Reading an antibody interface one mutant at a time: MmoB/DmpM

The target is the monooxygenase component MmoB/DmpM from Kyrpidia tusciae, and the binder is an antibody Fv with a heavy chain (HC) and a light chain (LC), each numbered sequentially from its first residue.

Target sequence: MNLKLDSGVLNGCGITMNDSEQARVIAEVMRTKPGVRVSEEPALINIDADRNLVFNMAELSEAMGSDFDVYQFQIEVTAYYGRMVVQDDQVILFANQEEAMKYYKG

Starting design: VH: EVKLVESGGDLVKPGGSLKLSCAASGFTFSFFFMSWVRQTPDKRLEWVATILNSGRTTYYPDSVKGRFTISRDNAKNTLYLQIDSLKSEDTAIYFCAREELFEGMEYWGQGTSVTVSS VL: DIVMTQSPATLSVTPGDRVSLSCRASQTINNKLHWYQQKSHESPRLLIKFASELVSGIPSRFSGSGSGSDFTLSINSVEPEDVGVYYCQNYLSLPYTFGGGTKLEIK

This is the structural model for those sequences.
């Protein structure tokens, strides 16, 4: 039986990580955030949201008990969807391209 | 149009110093990481410095750490590279590049040439 | 440091040929491998990110494949304008390291 999908394009944003000690800490921090979904599979951890995701490096560093910066975050992420904005101490994913574009206009 | 223009390359003696500049336009400079990549005479590419959005955080490979200082002036849309204690192996064309995490270095300047000769 | 090894050093071809350029990392870098093209007297141009994602504006004759430590850049029908040097880059972690390049030239 074929379901007829609504005409709208579903928006969202998210990351996929290989299961690791640091990835598990990221997942636990993000699980506490409103609207954030965490899915743990045997080898993968997915973090998704409908509108945006904010990964704050200071918050993650505190949870890990050691320095964790945006380059260490890059190592953990194997795939993502949505529009990514990277700053000194945070990585933000937006589902809405218009919101992300505010970070690229002068 | 994103545009990056390097300047300040010169012929210098070993042990000398040089400051390179990269003028940026066509984008909000303070929203991007900036990097320097050099190309040696044998055409090899080597990353030599990265500076994050605010200018407070910098990264260097061991080969240049302690001799190179990357900095930026976000009010002037300008990236800098101070090169001290120059060695013959620092002879290269120096490119500035706009960096986005995951996305790489899509925009490069034309480069400025540094020659270290005794 | 992750060492990137490219082969062959030089590749001489006829327009219309299908070509493949090899890049090997000294350790796994997952899919964090980028490819650049540098034409004579120009700066590098990003062609492919994440081993296989074609950058906007790059011709569809270019493609990338591989993951882990072995990667390939393919051009399915070489055109004269493709002459230049092609570099792979480790983009997993600092220090970012480049391969030594493959020079593509027309016979």
């Amino acid at each position: 039986m074929n379901l007829k999908l609504d005409s709208g394009v579903l928006n969202g944003c998210g990351i996929t990580m290989n299961d690791s000690e640091q990835a598990r800490v990221i997942a636990e921090v993000m699980r506490t955030k409103p609207g954030v979904r965490v899915s743990e599979e045997p080898a993968l951890i997915n973090i998704d949201a409908d509108r945006n995701l904010v990964f704050n490096m200071a918050e993650l560093s505190e949870a890990m008990g050691s320095d964790f910066d945006v380059y260490q975050f890059q190592i953990e992420v194997t795939a993502y969807y949505g529009r990514m904005v990277v700053q000194d101490d945070q990585v933000i994913l937006f589902a809405n391209q218009e919101e992300a574009m505010k970070y690229y206009k002068g | 149009e994103v545009k990056l223009v390097e300047s300040g390359g010169d012929l210098v003696k070993p042990g000398g110093s040089l400051k390179l500049s990269c003028a940026a336009s066509g984008f909000t400079f303070s929203f991007f990481f900036m990097s320097w990549v050099r190309q040696t005479p044998d055409k090899r590419l080597e990353w030599v410095a990265t500076i994050l959005n605010s200018g407070r955080t910098t990264y260097y490979p061991d080969s240049v750490k302690g001799r190179f200082t990357i900095s930026r002036d976000n009010a002037k849309n300008t990236l800098y590279l101070q090169i001290d204690s120059l060695k013959s192996e620092d002879t290269a064309i120096y490119f500035c590049a706009r960096e986005e995490l995951f996305e790489g270095m899509e925009y490069w300047g034309q480069g400025t040439s540094v020659t270290v000769s005794s | 440091d992750i060492v990137m090894t490219q082969s062959p050093a030089t590749l001489s071809v006829t327009p219309g040929d299908r070509v493949s350029l090899s890049c090997r990392a000294s350790q796994t870098i997952n899919n964090k491998l980028h490819w650049y093209q540098q034409k004579s007297h120009e700066s590098p141009r990003l062609l492919i990110k994440f081993a296989s994602e074609l950058v906007s504006g790059i011709p569809s004759r270019f493609s990338g494949s591989g993951s882990g430590s072995d990667f390939t850049l393919s051009i399915n029908s070489v055109e004269p304008e493709d002459v230049g040097v092609y570099y792979c880059q480790n983009y997993l972690s600092l220090p970012y390291t480049f391969g030594g390049g493959t020079k593509l030239e027309i016979k």

Every structure and every outcome below is computed by a model; none has been tested at the bench.

1. Problem: The starting design is the first running best. HC Phe102 sits in CDR-H3 and LC Leu94 in CDR-L3. What happens when p.Phe102Ile (HC) + p.Leu94Tyr (LC) swaps an aromatic for a branched aliphatic and an aliphatic for an aromatic? Solution: The mutant ranks worse, so the starting design remains the running best. Ile102 still touches target Gln74, Val77, Tyr80 and Met84, but the backbone hydrogen bond from position 102 to Gln74 is gone. LC Tyr94 adds a hydrogen bond to target Tyr71, which HC Glu99 no longer hydrogen-bonds; HC Tyr59 also loses its hydrogen bond to target Asp69. The new polar contact probably does not repay those losses, though the pair cannot be separated.

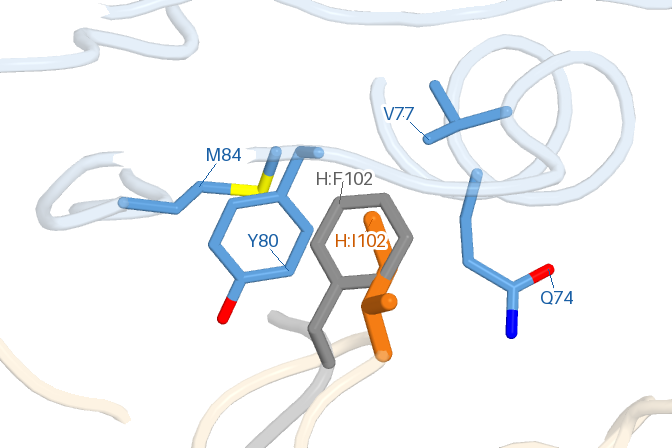
Close-up of p.Phe102Ile (HC), with the old side chain in gray, the new one in orange and target residues Gln74, Val77, Tyr80 and Met84 in blue. In every panel, a dashed line is a polar contact in that particular model; the text goes by what most predictions agree on, which may be fewer bonds.

2. Problem: HC Phe33 lies in CDR-H1 and LC Leu92 in CDR-L3. Can p.Phe33Asn (HC) + p.Leu92Val (LC), one polar swap and one slight trim, serve the interface? Solution: By the score this mutant is inferior, and the starting design is kept. Phe33 packs against target Val70, Tyr71, Val86 and Gln87; Asn33 keeps only marginal contact with Tyr71 and Val86. LC Val92 loses the backbone hydrogen bond to target Gln74, and HC Asn53 and Ser54 lose theirs to target Asp88. A likely reason is that small, polar Asn cannot replace the greasy surface of Phe, but Val92 may share the blame.

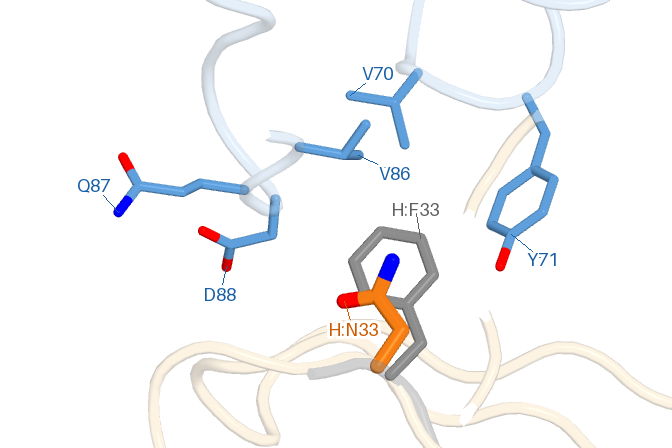
Close-up of p.Phe33Asn (HC) beside target residues Val70, Tyr71, Val86, Gln87 and Asp88.

3. Problem: LC Tyr91 is in CDR-L3. Does the aromatic ring, with its hydroxyl, matter there, or will p.Tyr91Leu (LC) do as well? Solution: The mutant ranks about level with the starting design, which stays the running best. Position 91 meets target Gln74 through a backbone hydrogen bond, and Leu91 keeps it. HC Glu99 also gains a packing contact with target Tyr71, with no visible gain in rank. Because the main contact comes from the backbone, the side chain probably has little say in this swap.

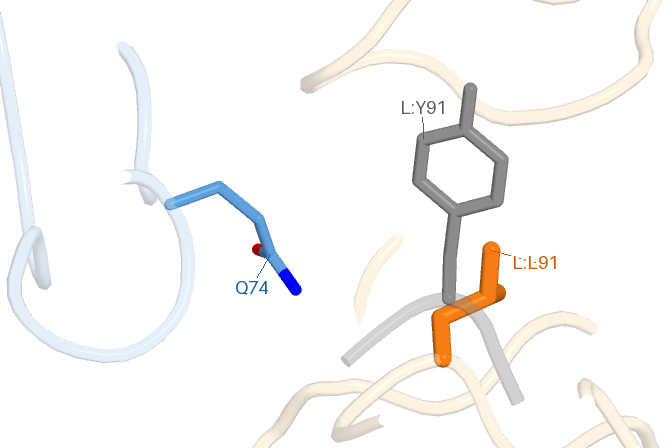
Close-up of p.Tyr91Leu (LC) beside target residue Gln74.

4. Problem: HC Thr50 and Tyr59 both belong to CDR-H2. How does the loop fare with p.Thr50Met + p.Tyr59Asn (HC), which enlarges one side chain and shrinks the other? Solution: It underperforms in silico by a wide margin, and the starting design carries on. Before the change, Tyr59 hydrogen-bonds to target Asp69 and packs against target Tyr71, while Thr50 makes only slight contact with Tyr71. Afterwards the model settles on no reliable placement, so new contacts cannot be read. Losing the Tyr59 ring may well hurt, but bulky Met50 could be equally responsible.

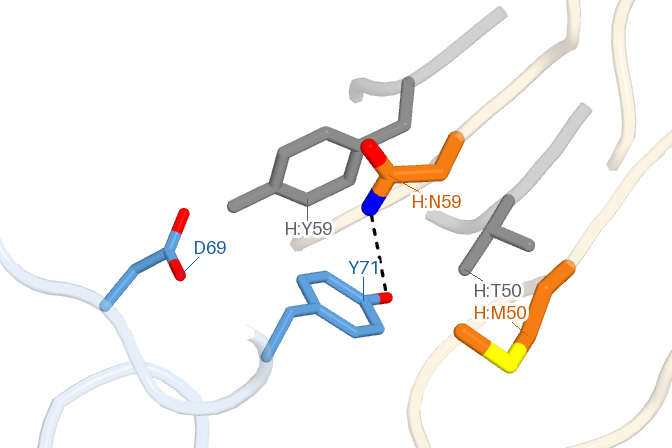
Close-up of p.Thr50Met + p.Tyr59Asn (HC) beside target residues Asp69 and Tyr71.

5. Problem: HC Phe31 is in CDR-H1. What does p.Phe31Met (HC) do, trading a rigid ring for a flexible, still hydrophobic chain? Solution: This mutant outperforms the starting design in silico and becomes the running best, so Met31 is carried forward. Both residues pack against target Tyr103 and Tyr104, and the only listed gain is elsewhere, where HC Glu99 now packs on target Tyr71. Met's flexibility may let it settle better between two tyrosines, but the contacts alone do not show why it wins.

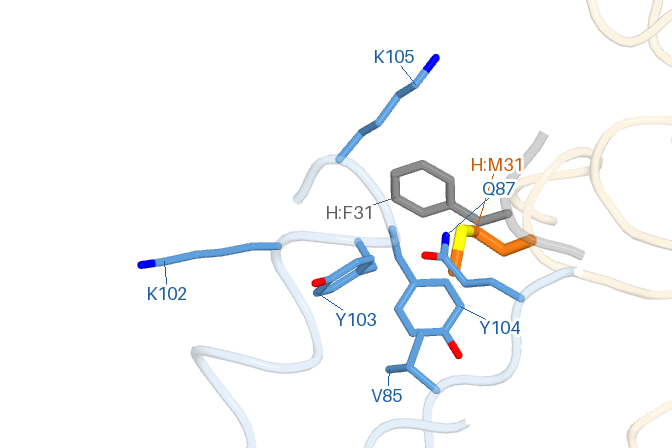
Close-up of p.Phe31Met (HC) beside target residues Val85, Gln87, Lys102, Tyr103, Tyr104 and Lys105.

6. Problem: With Met31 in place, what follows from p.Met31Phe (HC) + p.Asn31His (LC), which restores the ring in CDR-H1 and changes a CDR-L1 residue with no steady target contact? Solution: The pair ranks worse than the running best, which keeps Met31 in HC and Asn31 in LC. HC Phe31 still packs on target Tyr103 and Tyr104, and LC His31 finds no steady partner. Nearby, HC Phe32 loses its packing on Tyr104, and HC Phe102 loses its backbone hydrogen bond to target Gln74, while LC Lys32 gains packing on Gln74. These shifts fit the lower rank, without saying which mutation causes them.

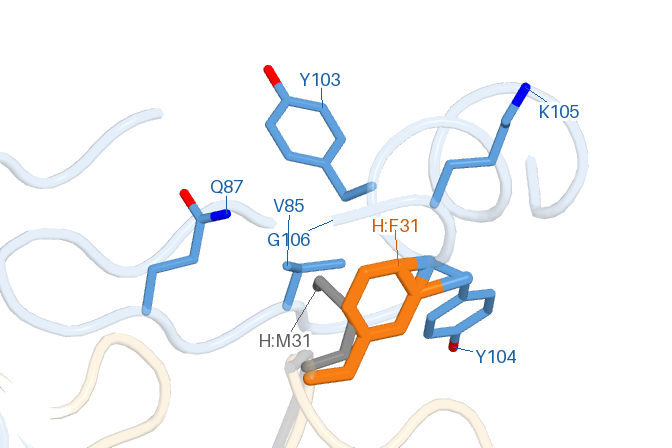
Close-up of p.Met31Phe (HC) beside target residues Val85, Gln87, Tyr103, Tyr104, Lys105 and Gly106.

7. Problem: HC Phe102 sits in CDR-H3, and LC Asn30 in CDR-L1 has no steady target contact. What does p.Phe102Leu (HC) + p.Asn30Arg (LC) change? Solution: By the score the mutant is superior, and both mutations join the running best. Leu102 keeps the backbone hydrogen bond to target Gln74 and the packing on Gln74, Val77, Tyr80 and Met84, giving up only Phe73. LC Arg30 adds a side-chain hydrogen bond to the backbone of target Ile75. The long, polar Arg plausibly helps by reaching a partner that Asn does not, but Leu102 may contribute too.

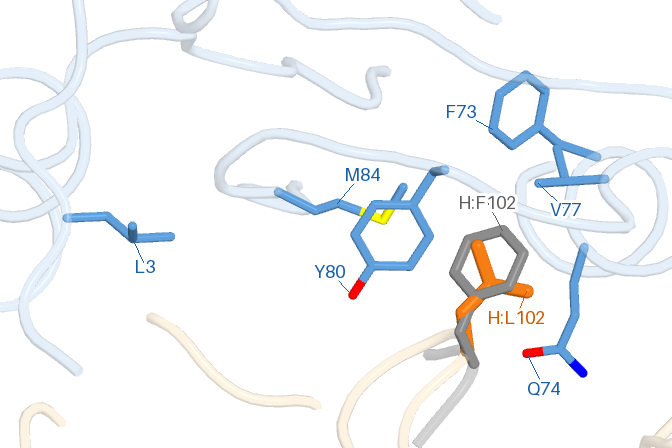
Close-up of p.Phe102Leu (HC) beside target residues Leu3, Phe73, Gln74, Val77, Tyr80 and Met84.

8. Problem: On this new background, how does p.Met31Phe (HC) behave by itself? Solution: It ranks worse, so Met31 stays. Here the cost belongs to one mutation. Phe31 keeps target Tyr104 but exchanges Tyr103 for target Met101, and LC Ser93 stops packing on target Ile75. The stiffer ring may fit less well beside the paired tyrosines, which agrees with the gain when Met first arrived.

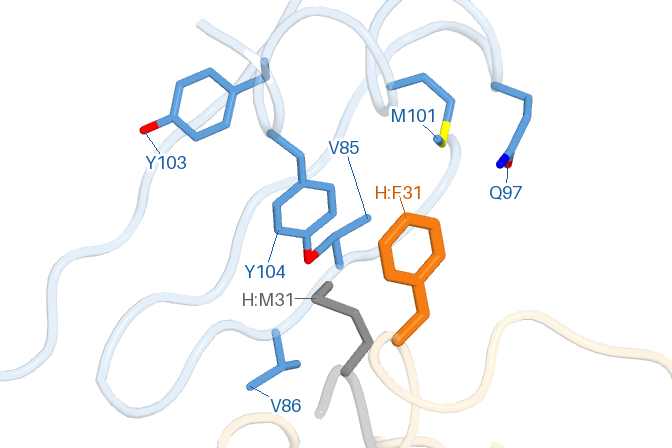
Close-up of p.Met31Phe (HC) beside target residues Val85, Val86, Gln97, Met101, Tyr103 and Tyr104.

9. Problem: HC Asn53 is in CDR-H2. What if p.Met31Phe + p.Asn53Gln (HC) lengthens that amide side chain while restoring Phe31? Solution: The mutant is far inferior by the score, and the running best is unchanged. Gln53 preserves the side-chain hydrogen bond to the backbone of target Val86 and the backbone hydrogen bond to target Asp88, and even packs on target Gln87. Phe31 retains Tyr104 but not Tyr103, and HC Thr28 loses its packing on Tyr104. Since Phe31 alone costs less, Gln53 probably adds harm, though its own contacts do not explain how.

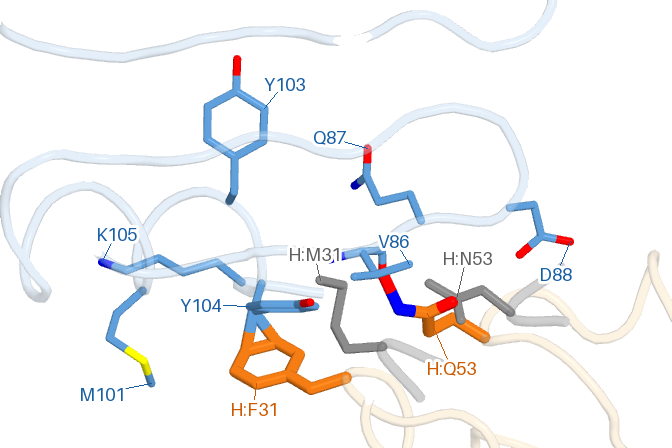
Close-up of p.Met31Phe + p.Asn53Gln (HC) beside target residues Val86, Gln87, Asp88, Met101, Tyr103, Tyr104 and Lys105.

10. Problem: HC Leu52 is in CDR-H2 and LC Arg30 in CDR-L1. Can p.Leu52Asp (HC) + p.Arg30Phe (LC) put a negative charge at the first site and a ring at the second? Solution: It ranks far worse, and Leu52 and Arg30 both stay. Leu52 packs on target Asp88, and Arg30 hydrogen-bonds to the backbone of target Ile75; the mutant has no dependable modelled placement to compare. Asp52 would bring negative charge towards an acidic target residue, so repulsion is a reasonable suspect, but losing Arg30 may also matter.

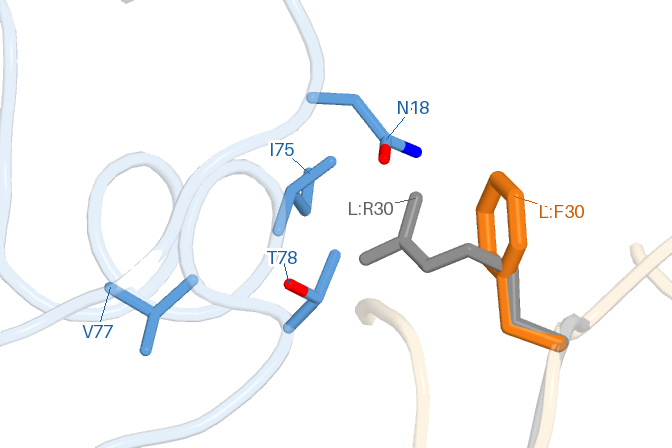
Close-up of p.Arg30Phe (LC), laid onto the earlier design's pose, beside target residues Asn18, Ile75, Val77 and Thr78.

11. Problem: What if two hydrophobic residues stay hydrophobic but get smaller, as in p.Phe33Leu + p.Leu52Val (HC), in CDR-H1 and CDR-H2? Solution: The mutant underperforms badly in silico, and the running best holds. Leu33 keeps target Tyr71 and Val86 but drops Val70, while Val52 makes only slight contact with Asp88. HC Asn53 and Ser54 lose backbone hydrogen bonds to Asp88, and HC Met31 loses Tyr103. The shorter side chains probably fill less of the contact surface; the two effects remain entangled.

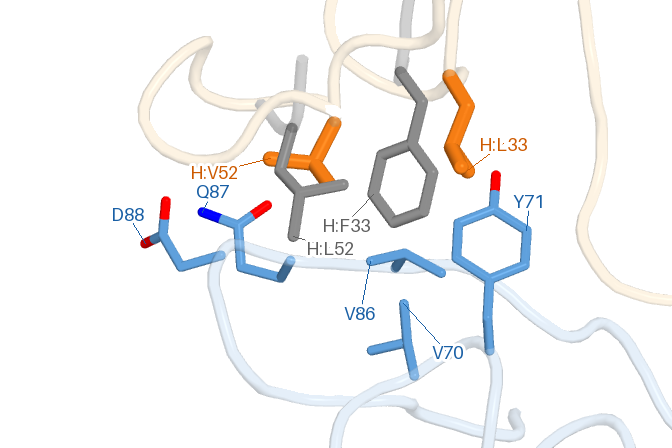
Close-up of p.Phe33Leu + p.Leu52Val (HC) beside target residues Val70, Tyr71, Val86, Gln87 and Asp88.

12. Problem: HC Leu101 and Leu102 form a greasy pair in CDR-H3. Can p.Leu101Asn + p.Leu102Asn (HC) replace it with amides? Solution: This mutant ranks worse, and both leucines are retained. Asn101 gains hydrogen bonds to the backbone of target Val86 and to target Tyr104, but gives up packing on Val70, Tyr71 and Gln74. Asn102 keeps only packing on Gln74, losing its backbone hydrogen bond there and its contacts with Val77, Tyr80 and Met84. The new polar contacts probably do not offset the lost hydrophobic ones.

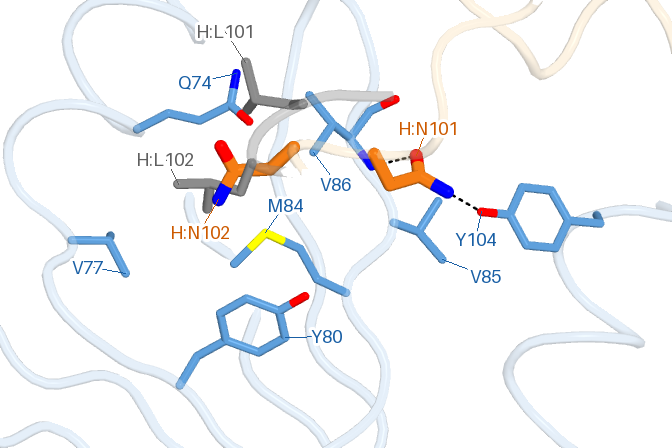
Close-up of p.Leu101Asn + p.Leu102Asn (HC) beside target residues Gln74, Val77, Tyr80, Met84, Val85, Val86 and Tyr104.

13. Problem: HC Leu52 is in CDR-H2, and HC Glu106 in CDR-H3 has no steady target contact. What does p.Leu52Lys + p.Glu106Gln (HC) do by adding a positive charge and removing a negative one? Solution: The pair outperforms the running best in silico and replaces it. Lys52 still packs on target Asp88, hydrogen-bonds to its backbone, and forms salt bridges with target Asp69 and Asp89. Gln106 remains without a steady contact. HC Thr50 and LC Tyr96 lose packing on target Tyr71. Opposite charges are the likeliest reason for the gain, although Gln106 is not tested separately.

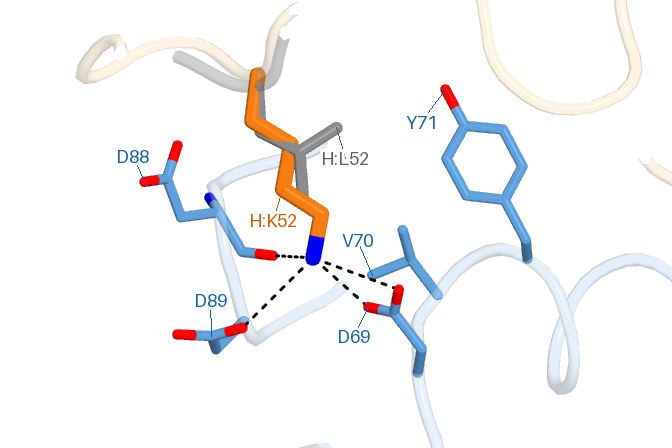
Close-up of p.Leu52Lys (HC) beside target residues Asp69, Val70, Tyr71, Asp88 and Asp89.

14. Problem: How does the running best take p.Met31Tyr (HC) + p.Tyr91Asp (LC), which puts a hydroxylated ring in CDR-H1 and a negative charge in CDR-L3? Solution: It is far inferior by the score, so Met31 and Tyr91 stay. Met31 packs on target Tyr103 and Tyr104; Tyr91 packs on target Gln74 and gives it a backbone hydrogen bond. The model finds no trustworthy placement for the mutant, so neither change can be singled out. Small, charged Asp91 cannot offer the packing surface of Tyr, which may be part of the cost.

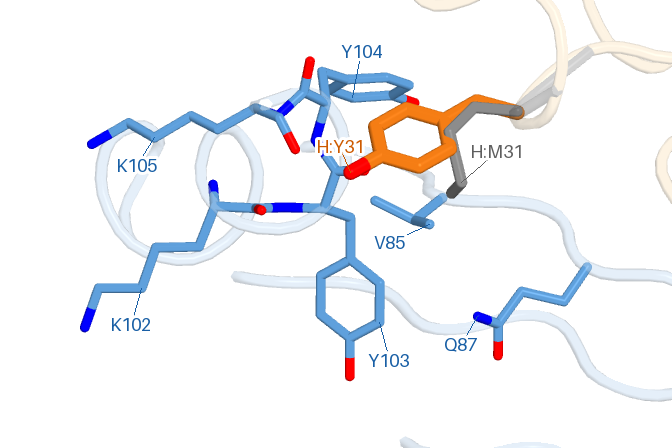
Close-up of p.Met31Tyr (HC), laid onto the earlier design's pose, beside target residues Val85, Gln87, Lys102, Tyr103, Tyr104 and Lys105.

15. Problem: HC Thr28 is in CDR-H1 and LC Leu92 in CDR-L3. What comes of p.Thr28Ile (HC) + p.Leu92Ala (LC), which removes a hydroxyl and shortens a hydrophobic chain? Solution: The mutant ranks far worse, and the running best stands. Ile28 packs on target Tyr104, Lys105 and Gly106 but loses Thr28's side-chain hydrogen bond to the backbone of Tyr104. Ala92 loses the backbone hydrogen bond to target Gln74 and most of its contact with Ile75. Ile cannot make the side-chain hydrogen bond that Thr makes, a plausible cost alongside the trimmed Leu92.

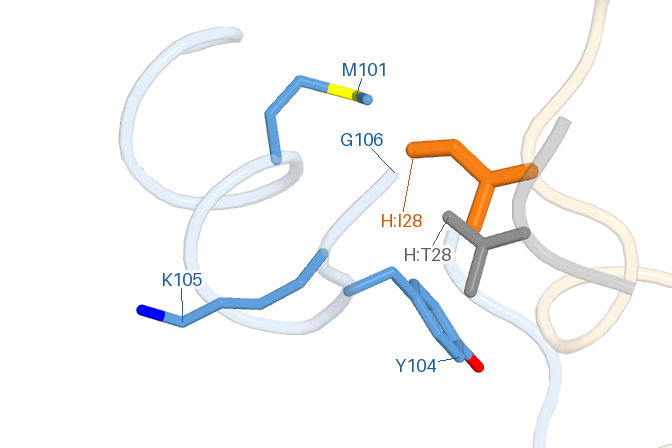
Close-up of p.Thr28Ile (HC) beside target residues Met101, Tyr104, Lys105 and Gly106.

The overall best is the mutant from paragraph 13. It carries p.Phe31Met + p.Leu52Lys + p.Phe102Leu + p.Glu106Gln (HC) and p.Asn30Arg (LC), and it ranks far better than the starting design in silico.

Final design: VH: EVKLVESGGDLVKPGGSLKLSCAASGFTFSMFFMSWVRQTPDKRLEWVATIKNSGRTTYYPDSVKGRFTISRDNAKNTLYLQIDSLKSEDTAIYFCAREELLEGMQYWGQGTSVTVSS VL: DIVMTQSPATLSVTPGDRVSLSCRASQTIRNKLHWYQQKSHESPRLLIKFASELVSGIPSRFSGSGSGSDFTLSINSVEPEDVGVYYCQNYLSLPYTFGGGTKLEIK

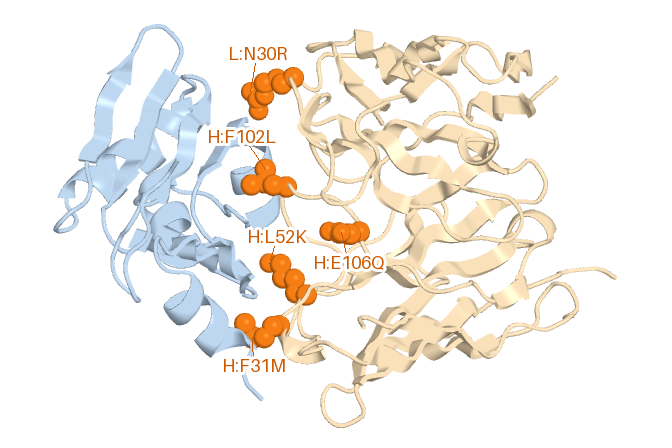
The whole final complex, with the target in pale blue, the binder in pale orange and the side chains that differ from the start as orange spheres.

What this target wants from a binder, as the predictions favor it: at HC 31, beside target Tyr103 and Tyr104, use flexible, hydrophobic Met rather than Phe, the best-isolated lesson here. At HC 52, facing target Asp69, Asp88 and Asp89, favor a positive charge such as Lys; Asp and Val both coincide with large losses, though each arrived with a partner. Keep HC 33 large and aromatic, since Asn and Leu both appear in losing pairs. Keep HC 101 and 102 hydrophobic, with Leu favored at 102 over Ile or Asn, again judged from pairs. At LC 30, Arg offers a useful hydrogen bond to the backbone of target Ile75. LC 91 tolerates Leu, while Asp is doubtful. Retain HC Thr28, Asn53 and Tyr59 and LC Leu92, whose replacements occur only in losing combinations. Above all, avoid adding negative charge near the target's aspartates, or trading well-packed hydrophobic side chains for small polar ones.